Biochemist: The target is a DUF4251 domain-containing protein from Flavobacteriales, or possibly one domain of it: MFLTSCFSTRSVIDDNFLVDDSSYSIEGNYSITFYFPQPYGEMYADLEIYFEDNDIKSKVYWFDGEEYILIKINKTELIDNTVFIDLVDQEVGNVEMEVYFVDANSISGFYAGQFRLKGERIK

The starting design is a 68-residue minibinder: SKEAKRLRGILVRIANKVGPEARKKLFDAFDEVYDKQGNVPVEALKEILEEMLKNPKAREEYKKIIAE

Here is the predicted structure of the unmutated complex.
């Protein structure tokens, strides 16, 4: 029997994100603000985090000023309460988002290992 | 840089163990250090770590991280 796969998949669901006295899931939708240098300035995206077949997944919808555009995601990982998202930026190619969960409703992080991002849960 | 990413990970892990006040201080410090130019000197992250390690609980978690 190939039991090692069974054990690894279940640990993701059981990860404790209790940082205060309350337990919460990181699944949800978050409104993200990126803080880039001029001329770009503040830019926006919606981030969805969900589990599919016990694997963490994400979707990133980049706001171009008029509409949200789905960005290609290469990989999503959850490591030590941090979500790492490897995505394909339309301007520069492969970049990584680091997402830290401040509490049940707020995230903090970095885009391309360099630019600050912050976000709030929508639902 | 890879060193900056490693330090950010260490800082976040320590703050998570110390508690919500430590987390708030850390994320506020990131806002101060990471300006809109995006240039982050590794030395600034090391200074944040030094300040955080004044807390005994932070020192205990740091020892665990180093031992891994």
């Amino acid at each position: 029997m190939f039991l090692t796969s069974c054990f690894s998949t279940r640990s993701v669901i059981d990860d404790n994100f209790l940082v205060d006295d309350s337990s919460y899931s990181i699944e949800g939708n978050y409104s993200i603000t990126f803080y880039f240098p001029q001329p770009y300035g503040e830019m926006y995206a919606d981030l969805e985090i969900y589990f599919e077949d016990n694997d963490i997944k994400s979707k990133v919808y980049w706001f171009d000023g008029e509409e949200y555009i789905l960005i290609k995601i290469n990989k999503t990982e959850l490591i030590d309460n941090t979500v790492f998202i490897d995505l394909v930026d339309q301007e520069v190619g492969n970049v990584e988002m680091e997402v830290y969960f401040v509490d049940a409703n707020s995230i903090s992080g970095f885009y391309a290992g360099q630019f600050r991002l912050k976000g709030e849960r929508i639902k | 840089s890879k060193e900056a990413k490693r330090l950010r990970g260490i800082l976040v892990r320590i703050a998570n163990k110390v508690g919500p006040e430590a987390r708030k201080k850390l994320f506020d410090a990131f806002d101060e250090v990471y300006d809109k130019q995006g240039n982050v000197p590794v030395e600034a992250l090391k200074e944040i770590l030094e300040e955080m390690l004044k807390n005994p609980k932070a020192r205990e978690e740091y020892k665990k991280i180093i031992a891994e």

How does it sit?

Structural biologist: Two helices lie across the target's strands. The first carries binder residues Lys5, Arg8 and Val12, and the second Arg23, Phe27, Phe30, Asp31 and Tyr34. Together they cover the target's Tyr100, Val102 and Phe110 and form salt bridges with nearby charged residues. Every structure and binding outcome here is computed, with nothing measured in an assay.

Biochemist: Call the best design so far the template. The first step is F30D, where the binder's Phe30 packs against target Phe110 and Arg116. How does it alter the interaction?

Structural biologist: The predicted interaction is greatly diminished, with no reliable pose. Aspartate might seem a partner for Arg116, but it probably leaves Phe110 uncovered and puts a charge on a hydrophobic patch.

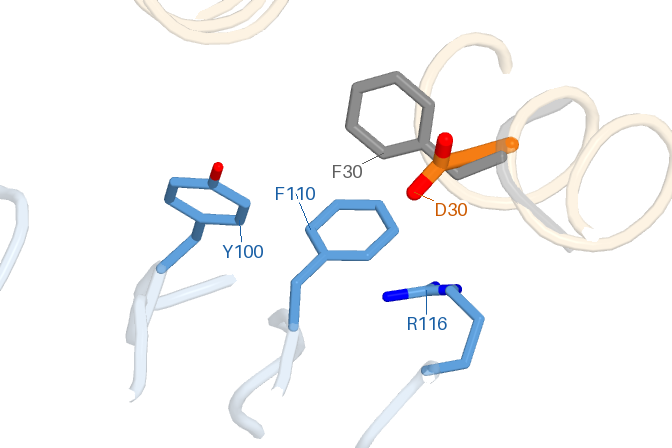
F30D overlaid on the earlier pose near target Tyr100, Phe110 and Arg116, with the old side chain gray, the new one orange and target residues blue. Here and below, any dashes link polar atoms that lie close in one sampled model; the text follows the consensus of the predictions, so the two can differ.

Biochemist: F30R replaces the same ring with the opposite charge. Positive, negative or null for affinity?

Structural biologist: Strongly negative, most likely, and the model cannot place the binder with confidence. Arginine may be repelled by target Arg116, but since both charges fare badly, losing the ring is the simpler explanation.

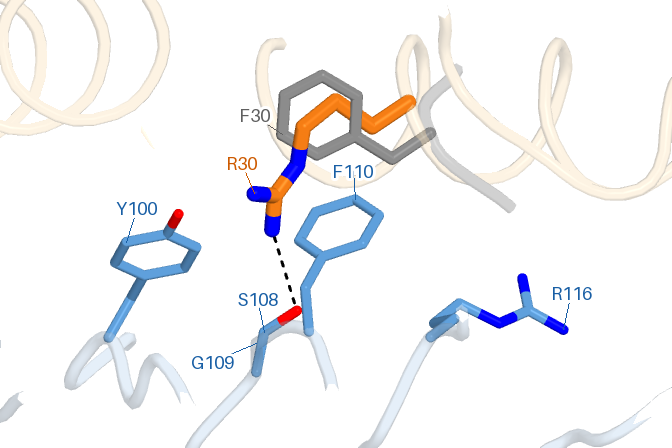
F30R with target Tyr100, Ser108, Phe110 and Arg116.

Biochemist: A67S changes an alanine in the binder's fourth helix that has no consistent target contact. Helps, hurts or neutral?

Structural biologist: Neutral, as predicted. Serine makes no lasting contact either, which probably explains it, although the pose shifts and binder Phe30 leaves target Arg116. The template stays.

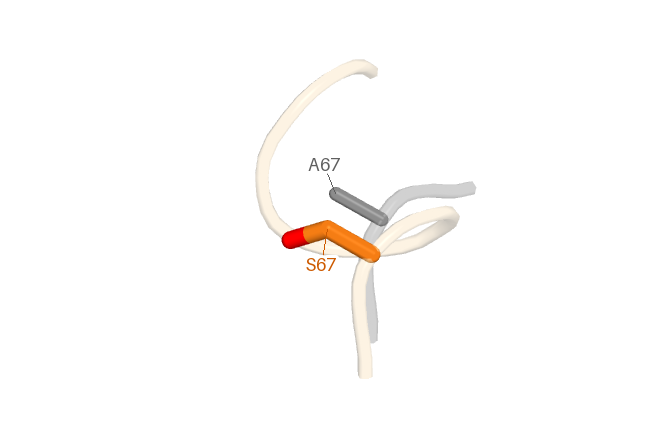
A67S, with no target residue close enough to draw.

Biochemist: Now R8Q/R23P. Binder Arg8 pairs with target Glu98, packs against Phe110 and Gly113, and hydrogen-bonds to the Gly113 backbone. Binder Arg23 touches target Val19, pairs with Asp20 and bonds to the Val102 backbone. Better or worse than the template?

Structural biologist: Far worse in the prediction, with no dependable pose. Glutamine cannot form a salt bridge, and proline may distort the second helix. Either could be responsible.

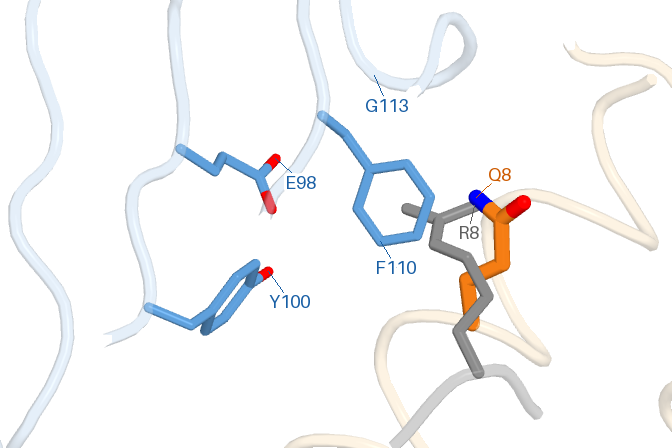
R8Q with target Glu98, Tyr100, Phe110 and Gly113.

Biochemist: Binder Lys5 rests on target Phe84 and pairs with Glu96, while binder Asp31 pairs with target Arg116 and Lys118. Is binding enhanced by K5E/D31E?

Structural biologist: No, it is predicted to be sharply diminished, and the placement becomes uncertain. Glu5 would face a like charge, a plausible cause, but the extra length of Glu31 could also upset its salt bridges.

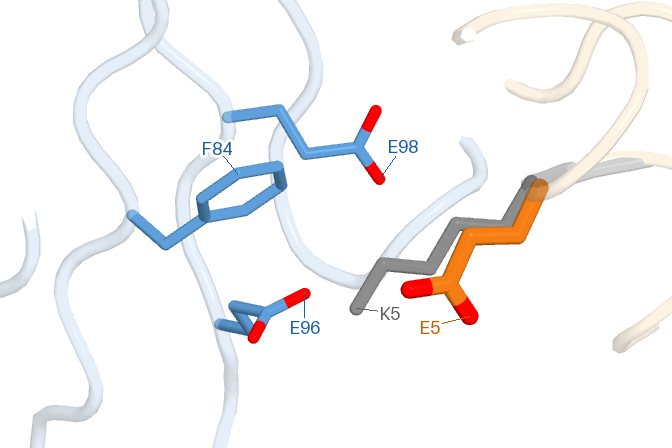
K5E overlaid on the earlier pose near target Phe84, Glu96 and Glu98.

Biochemist: F30Y/Y34K changes two binder rings that both lie against target Phe110 and Arg116. Keep or toss?

Structural biologist: Toss; modelled binding worsens. Tyr30 retains both contacts, Lys34 keeps only Arg116, and binder Val40 now reaches Phe110. Trading a ring for a positive charge beside Arg116 may be the cost, though the new hydroxyl at 30 could contribute.

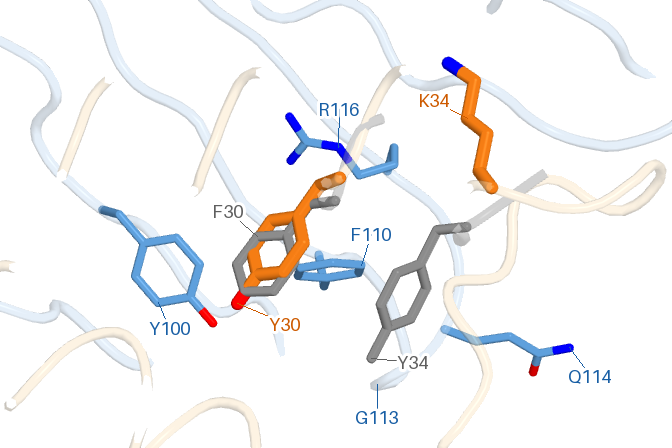
F30Y/Y34K with target Tyr100, Phe110, Gly113, Gln114 and Arg116.

Biochemist: R8L/V12F changes the arginine paired with target Glu98 and the valine resting on target Tyr100. What happens to the interaction?

Structural biologist: It is expected to weaken severely, and no convincing pose emerges. Leucine gives up the salt bridge and hydrogen bond, while phenylalanine may be too bulky for the valine's space. This step cannot separate the two.

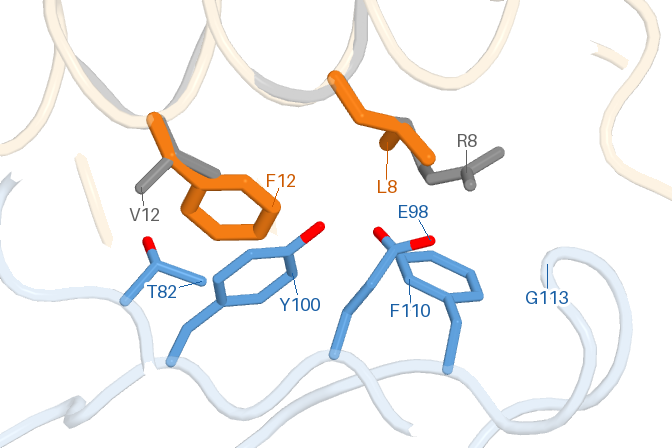
R8L/V12F overlaid on the earlier pose near target Thr82, Glu98, Tyr100, Phe110 and Gly113.

Biochemist: Take D31S/Y34F. The aspartate bridges target Arg116 and Lys118, and the tyrosine lies on Phe110 and Arg116. Positive, negative or null?

Structural biologist: Very negative, most likely, with no trustworthy pose. Serine removes the charge that complements two basic residues. That looks more serious than losing a hydroxyl at 34, but neither mutation is tested alone.

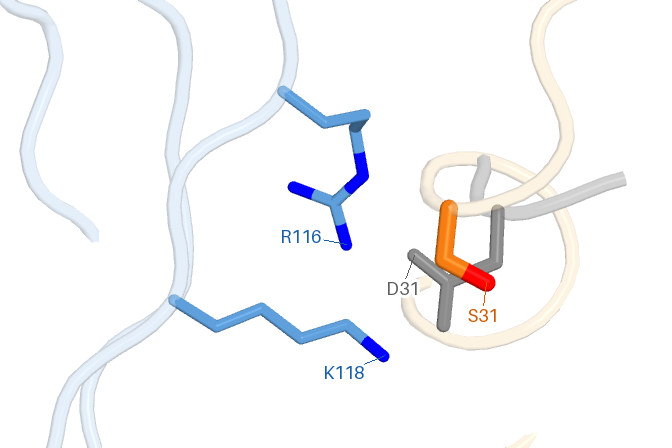
D31S overlaid on the earlier pose near target Arg116 and Lys118.

Biochemist: G9I/L11E alters two residues in the binder's first helix, neither in regular contact with the target. Helps, hurts or neutral?

Structural biologist: It helps predicted binding and becomes the template. Ile9 packs against target Phe84, while Glu11 makes no lasting contact. Binder Arg8 loses its packing on Gly113, and Arg23 its salt bridge to Asp20. New hydrophobic contact may outweigh those losses, and replacing glycine may steady the helix, but the credit belongs to the pair.

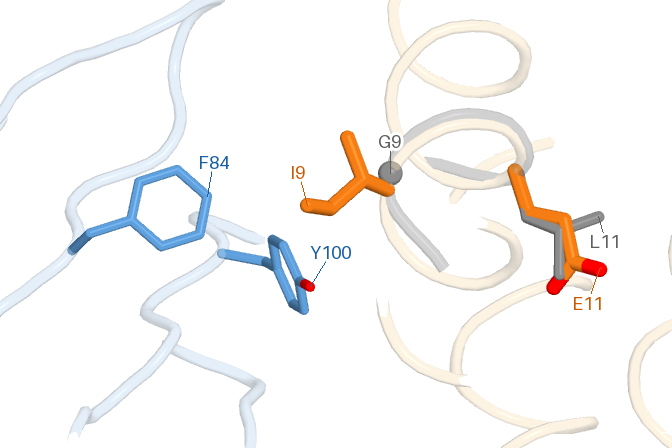
G9I/L11E with target Phe84 and Tyr100.

Biochemist: G38W replaces a binder loop glycine that just grazes target Gln114. Better or worse?

Structural biologist: Neither; computed binding looks about equal, so the template stays. Trp38 lies against target Pro37, and binder Arg23 regains its bridge to Asp20. The contacts don't explain why this brings no gain.

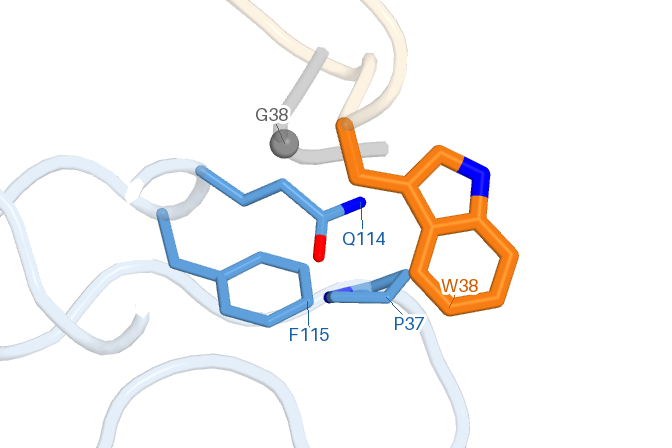
G38W with target Pro37, Gln114 and Phe115.

Biochemist: In the template, Arg23 hydrogen-bonds to the target's Val102 backbone, and Lys36 has no regular partner. Is binding enhanced by R23Y/K36V?

Structural biologist: Yes, it is predicted to be enhanced, and this is the new template. Tyr23 bonds to the backbone of target Phe101 and packs against Phe101 and Val102. Val36 only brushes target Tyr35, Phe36 and Pro37. The pose shifts, taking binder Phe30 off Arg116. Tyrosine's mix of packing and hydrogen bonding is a plausible cause, though this step doesn't isolate it.

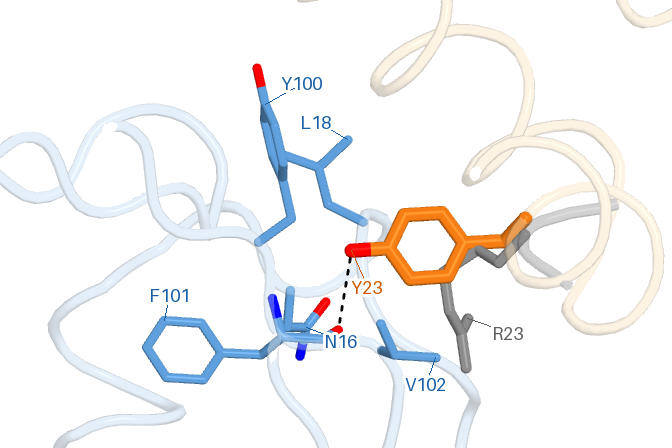
R23Y with target Asn16, Leu18, Tyr100, Phe101 and Val102.

Biochemist: V12G/K17M changes the valine on target Tyr100 and a lysine with no stable target contact. Keep or toss?

Structural biologist: Toss; predicted binding is much worse and the pose is unresolved. Glycine probably leaves a gap over Tyr100 and loosens the helix, though Met17 may share the blame.

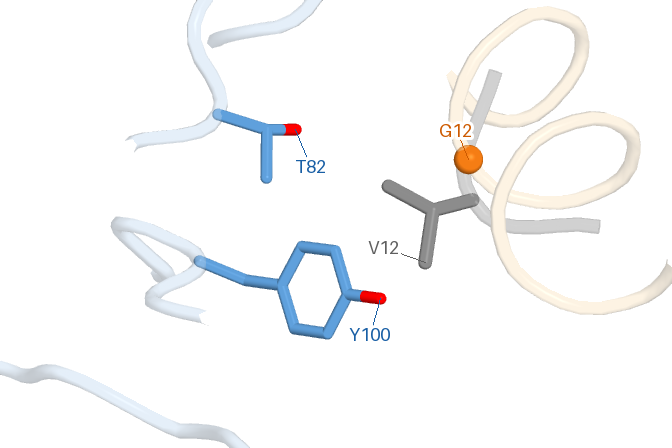
V12G overlaid on the earlier pose near target Thr82 and Tyr100.

Biochemist: K17E/Q37A changes that same lysine and a binder glutamine that lightly touches target Pro37, Gln114 and Phe115. How does the interaction change?

Structural biologist: It is greatly diminished in the model, and the binder adopts a different pose. Neither new residue holds a target contact. Such light original contacts don't explain so large a drop.

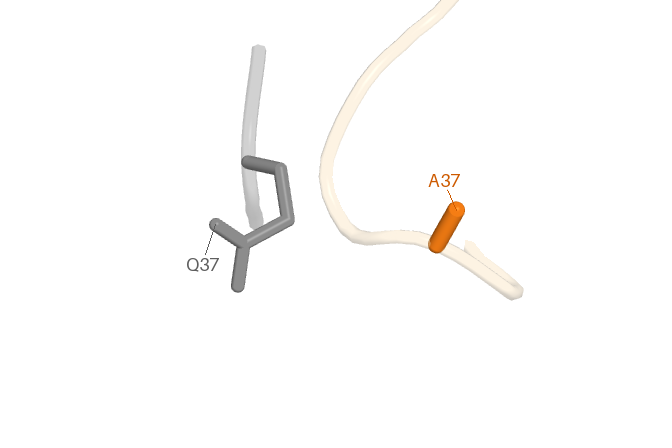
Q37A with the old binder laid onto the new pose and no target residue close enough to draw.

Biochemist: Next is R8L/Y23F. Binder Arg8 contacts target Glu98, Phe110 and the Gly113 backbone, and Tyr23 holds Phe101 and Val102. Positive, negative or null?

Structural biologist: Heavily negative, most likely, with no credible pose. Leucine cannot pair with Glu98, and phenylalanine lacks the hydroxyl that presumably bonds to the Phe101 backbone. R8L also appears in an earlier large loss, so this says little about the hydroxyl alone.

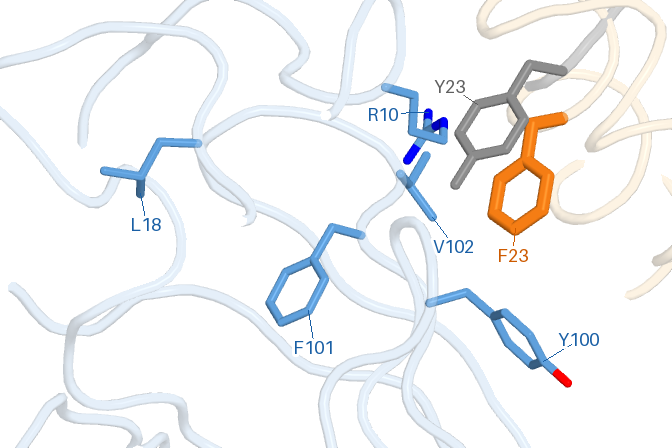
Y23F with target Arg10, Leu18, Tyr100, Phe101 and Val102.

Biochemist: Y23R alone puts the original arginine back in place of the tyrosine on target Phe101 and Val102. Helps, hurts or neutral?

Structural biologist: It hurts, by the prediction. In a shifted pose, Arg23 pairs with target Asp20 and bonds to the Val102 backbone, and binder Gln37 gains a backbone hydrogen bond to target Gln114. This isolates position 23, where the ring's packing seems worth more than a salt bridge that is probably exposed to water.

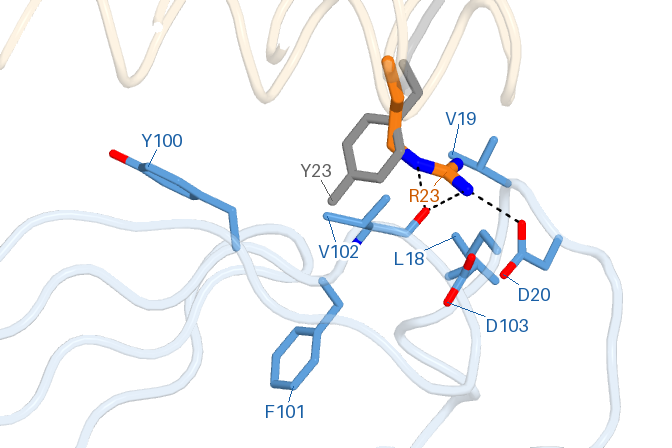
Y23R with target Leu18, Val19, Asp20, Tyr100, Phe101, Val102 and Asp103.

Biochemist: V36K restores lysine where the binder's valine skims target Tyr35, Phe36 and Pro37. Better or worse?

Structural biologist: Better in the prediction, so it becomes the template. Lys36 makes no lasting contact, but the pose shifts. Binder Tyr34 leaves target Phe110, packs against Tyr35 and Phe115, and hydrogen-bonds to the Tyr35 backbone. The benefit may come indirectly from that reseating. It also suggests the earlier gain came from Tyr23, despite Val36.

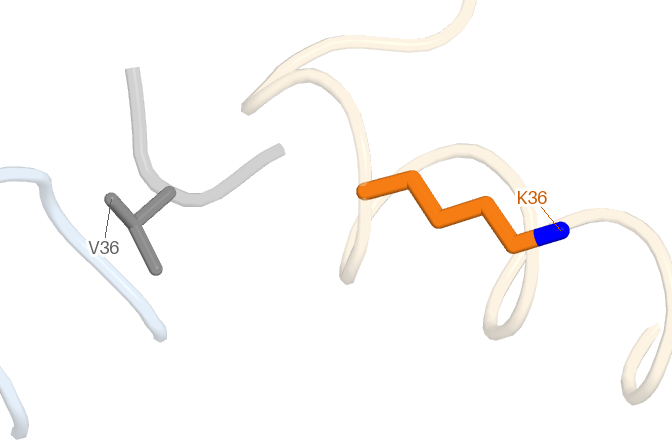
V36K with the old binder laid onto the new pose and no target residue close enough to draw.

Biochemist: Binder Arg8 now pairs with target Glu98 and lies on Phe110, and Asp31 pairs with Arg116 and Lys118, also packing against the lysine. Is binding enhanced by R8Y/D31E?

Structural biologist: No, it is expected to be greatly diminished, and the binder has no settled placement. Tyrosine cannot replace the positive charge, and glutamate may reach too far. Both times D31E appears it accompanies a lost salt bridge, so its own effect remains unclear.

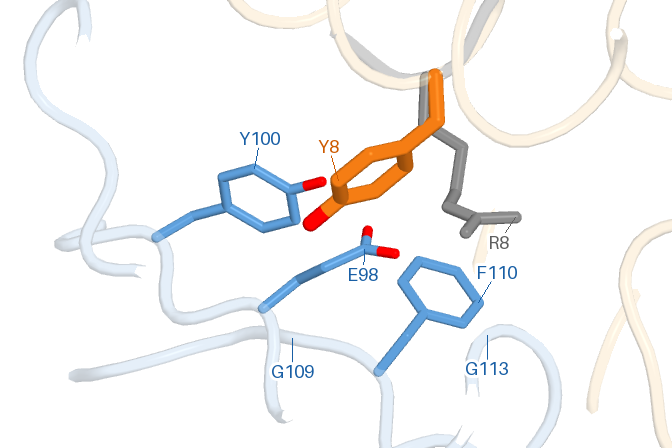
R8Y overlaid on the earlier pose near target Glu98, Tyr100, Phe110 and Gly113.

Biochemist: F30L swaps the ring resting on target Phe110 for an aliphatic side chain. Keep or toss?

Structural biologist: Toss; computed binding worsens, though less drastically than with a charge here. Leu30 still touches Phe110, but the pose shifts and binder Lys24 loses a salt bridge to target Asp103. Hydrophobicity seems to do part of the job, with the flat ring fitting better.

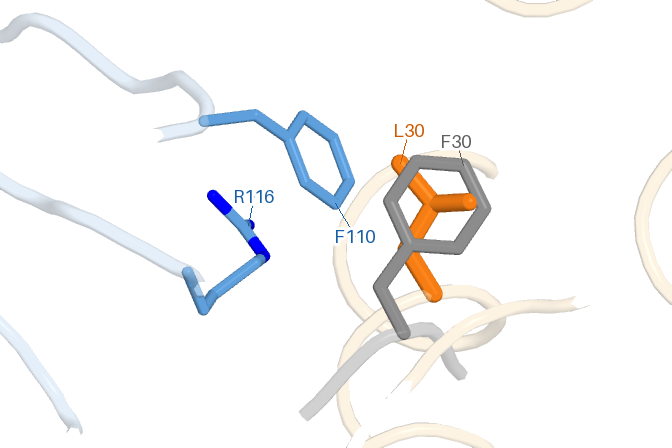
F30L with target Phe110 and Arg116.

Biochemist: R8W changes only the arginine that contacts target Glu98 and Phe110. How does it alter the interaction?

Structural biologist: The predicted interaction is greatly diminished, and no pose is reliable. As a single mutation, it shows that this position matters in itself. Glutamine, leucine, tyrosine and tryptophan all appear in large losses, and none can form the salt bridge to Glu98, the likely common cause.

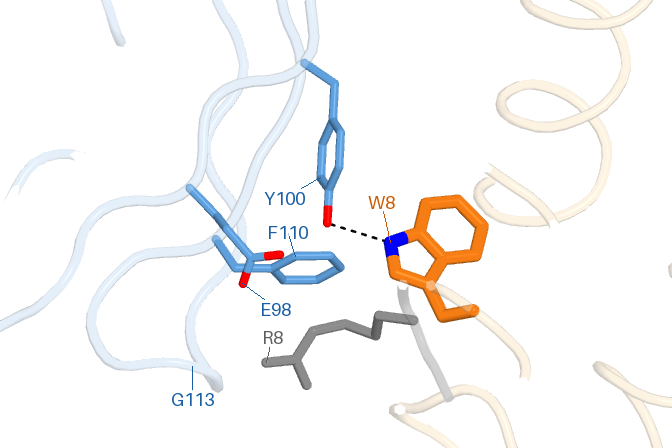
R8W with target Glu98, Tyr100, Phe110 and Gly113.

Biochemist: Which design comes out best overall?

Structural biologist: The one carrying G9I/L11E/R23Y, with Lys36 restored. It has a confidently modelled interface and is predicted to bind far better than the start: SKEAKRLRIIEVRIANKVGPEAYKKLFDAFDEVYDKQGNVPVEALKEILEEMLKNPKAREEYKKIIAE

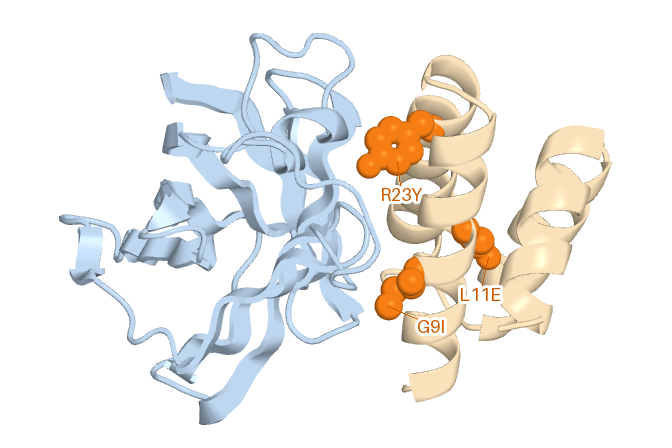
The whole final complex, with the target pale blue, the binder pale orange and side chains that differ from the start as orange spheres.

Biochemist: So what does this target want from a binder?

Structural biologist: The predictions favor hydrophobic packing across its strands, flanked by matched charges. On the binder, that means Phe30 and Val40 on target Phe110, Phe27 on Tyr100, Val102 and Ser108, Val12 on Tyr100, and Ile9, introduced with Glu11, on Phe84. Tyrosine suits position 23, packing and hydrogen-bonding at target Phe101, and Tyr34 does likewise at target Tyr35.

For charges, they favor binder Arg8 facing Glu98, Lys5 facing Glu96, Lys24 facing Asp103, and Asp31 facing Arg116 and Lys118. The evidence is firmest for positions 8, 23, 30 and 36, each changed alone, while Lys24, Phe27 and Val40 are supported only by their contacts.

They argue against losing the positive charge at 8, putting a charge or leucine at 30, and using valine in place of lysine at 36. Less directly, they disfavor reversing the charge at 5, neutralizing 31, or making 12 much larger or smaller.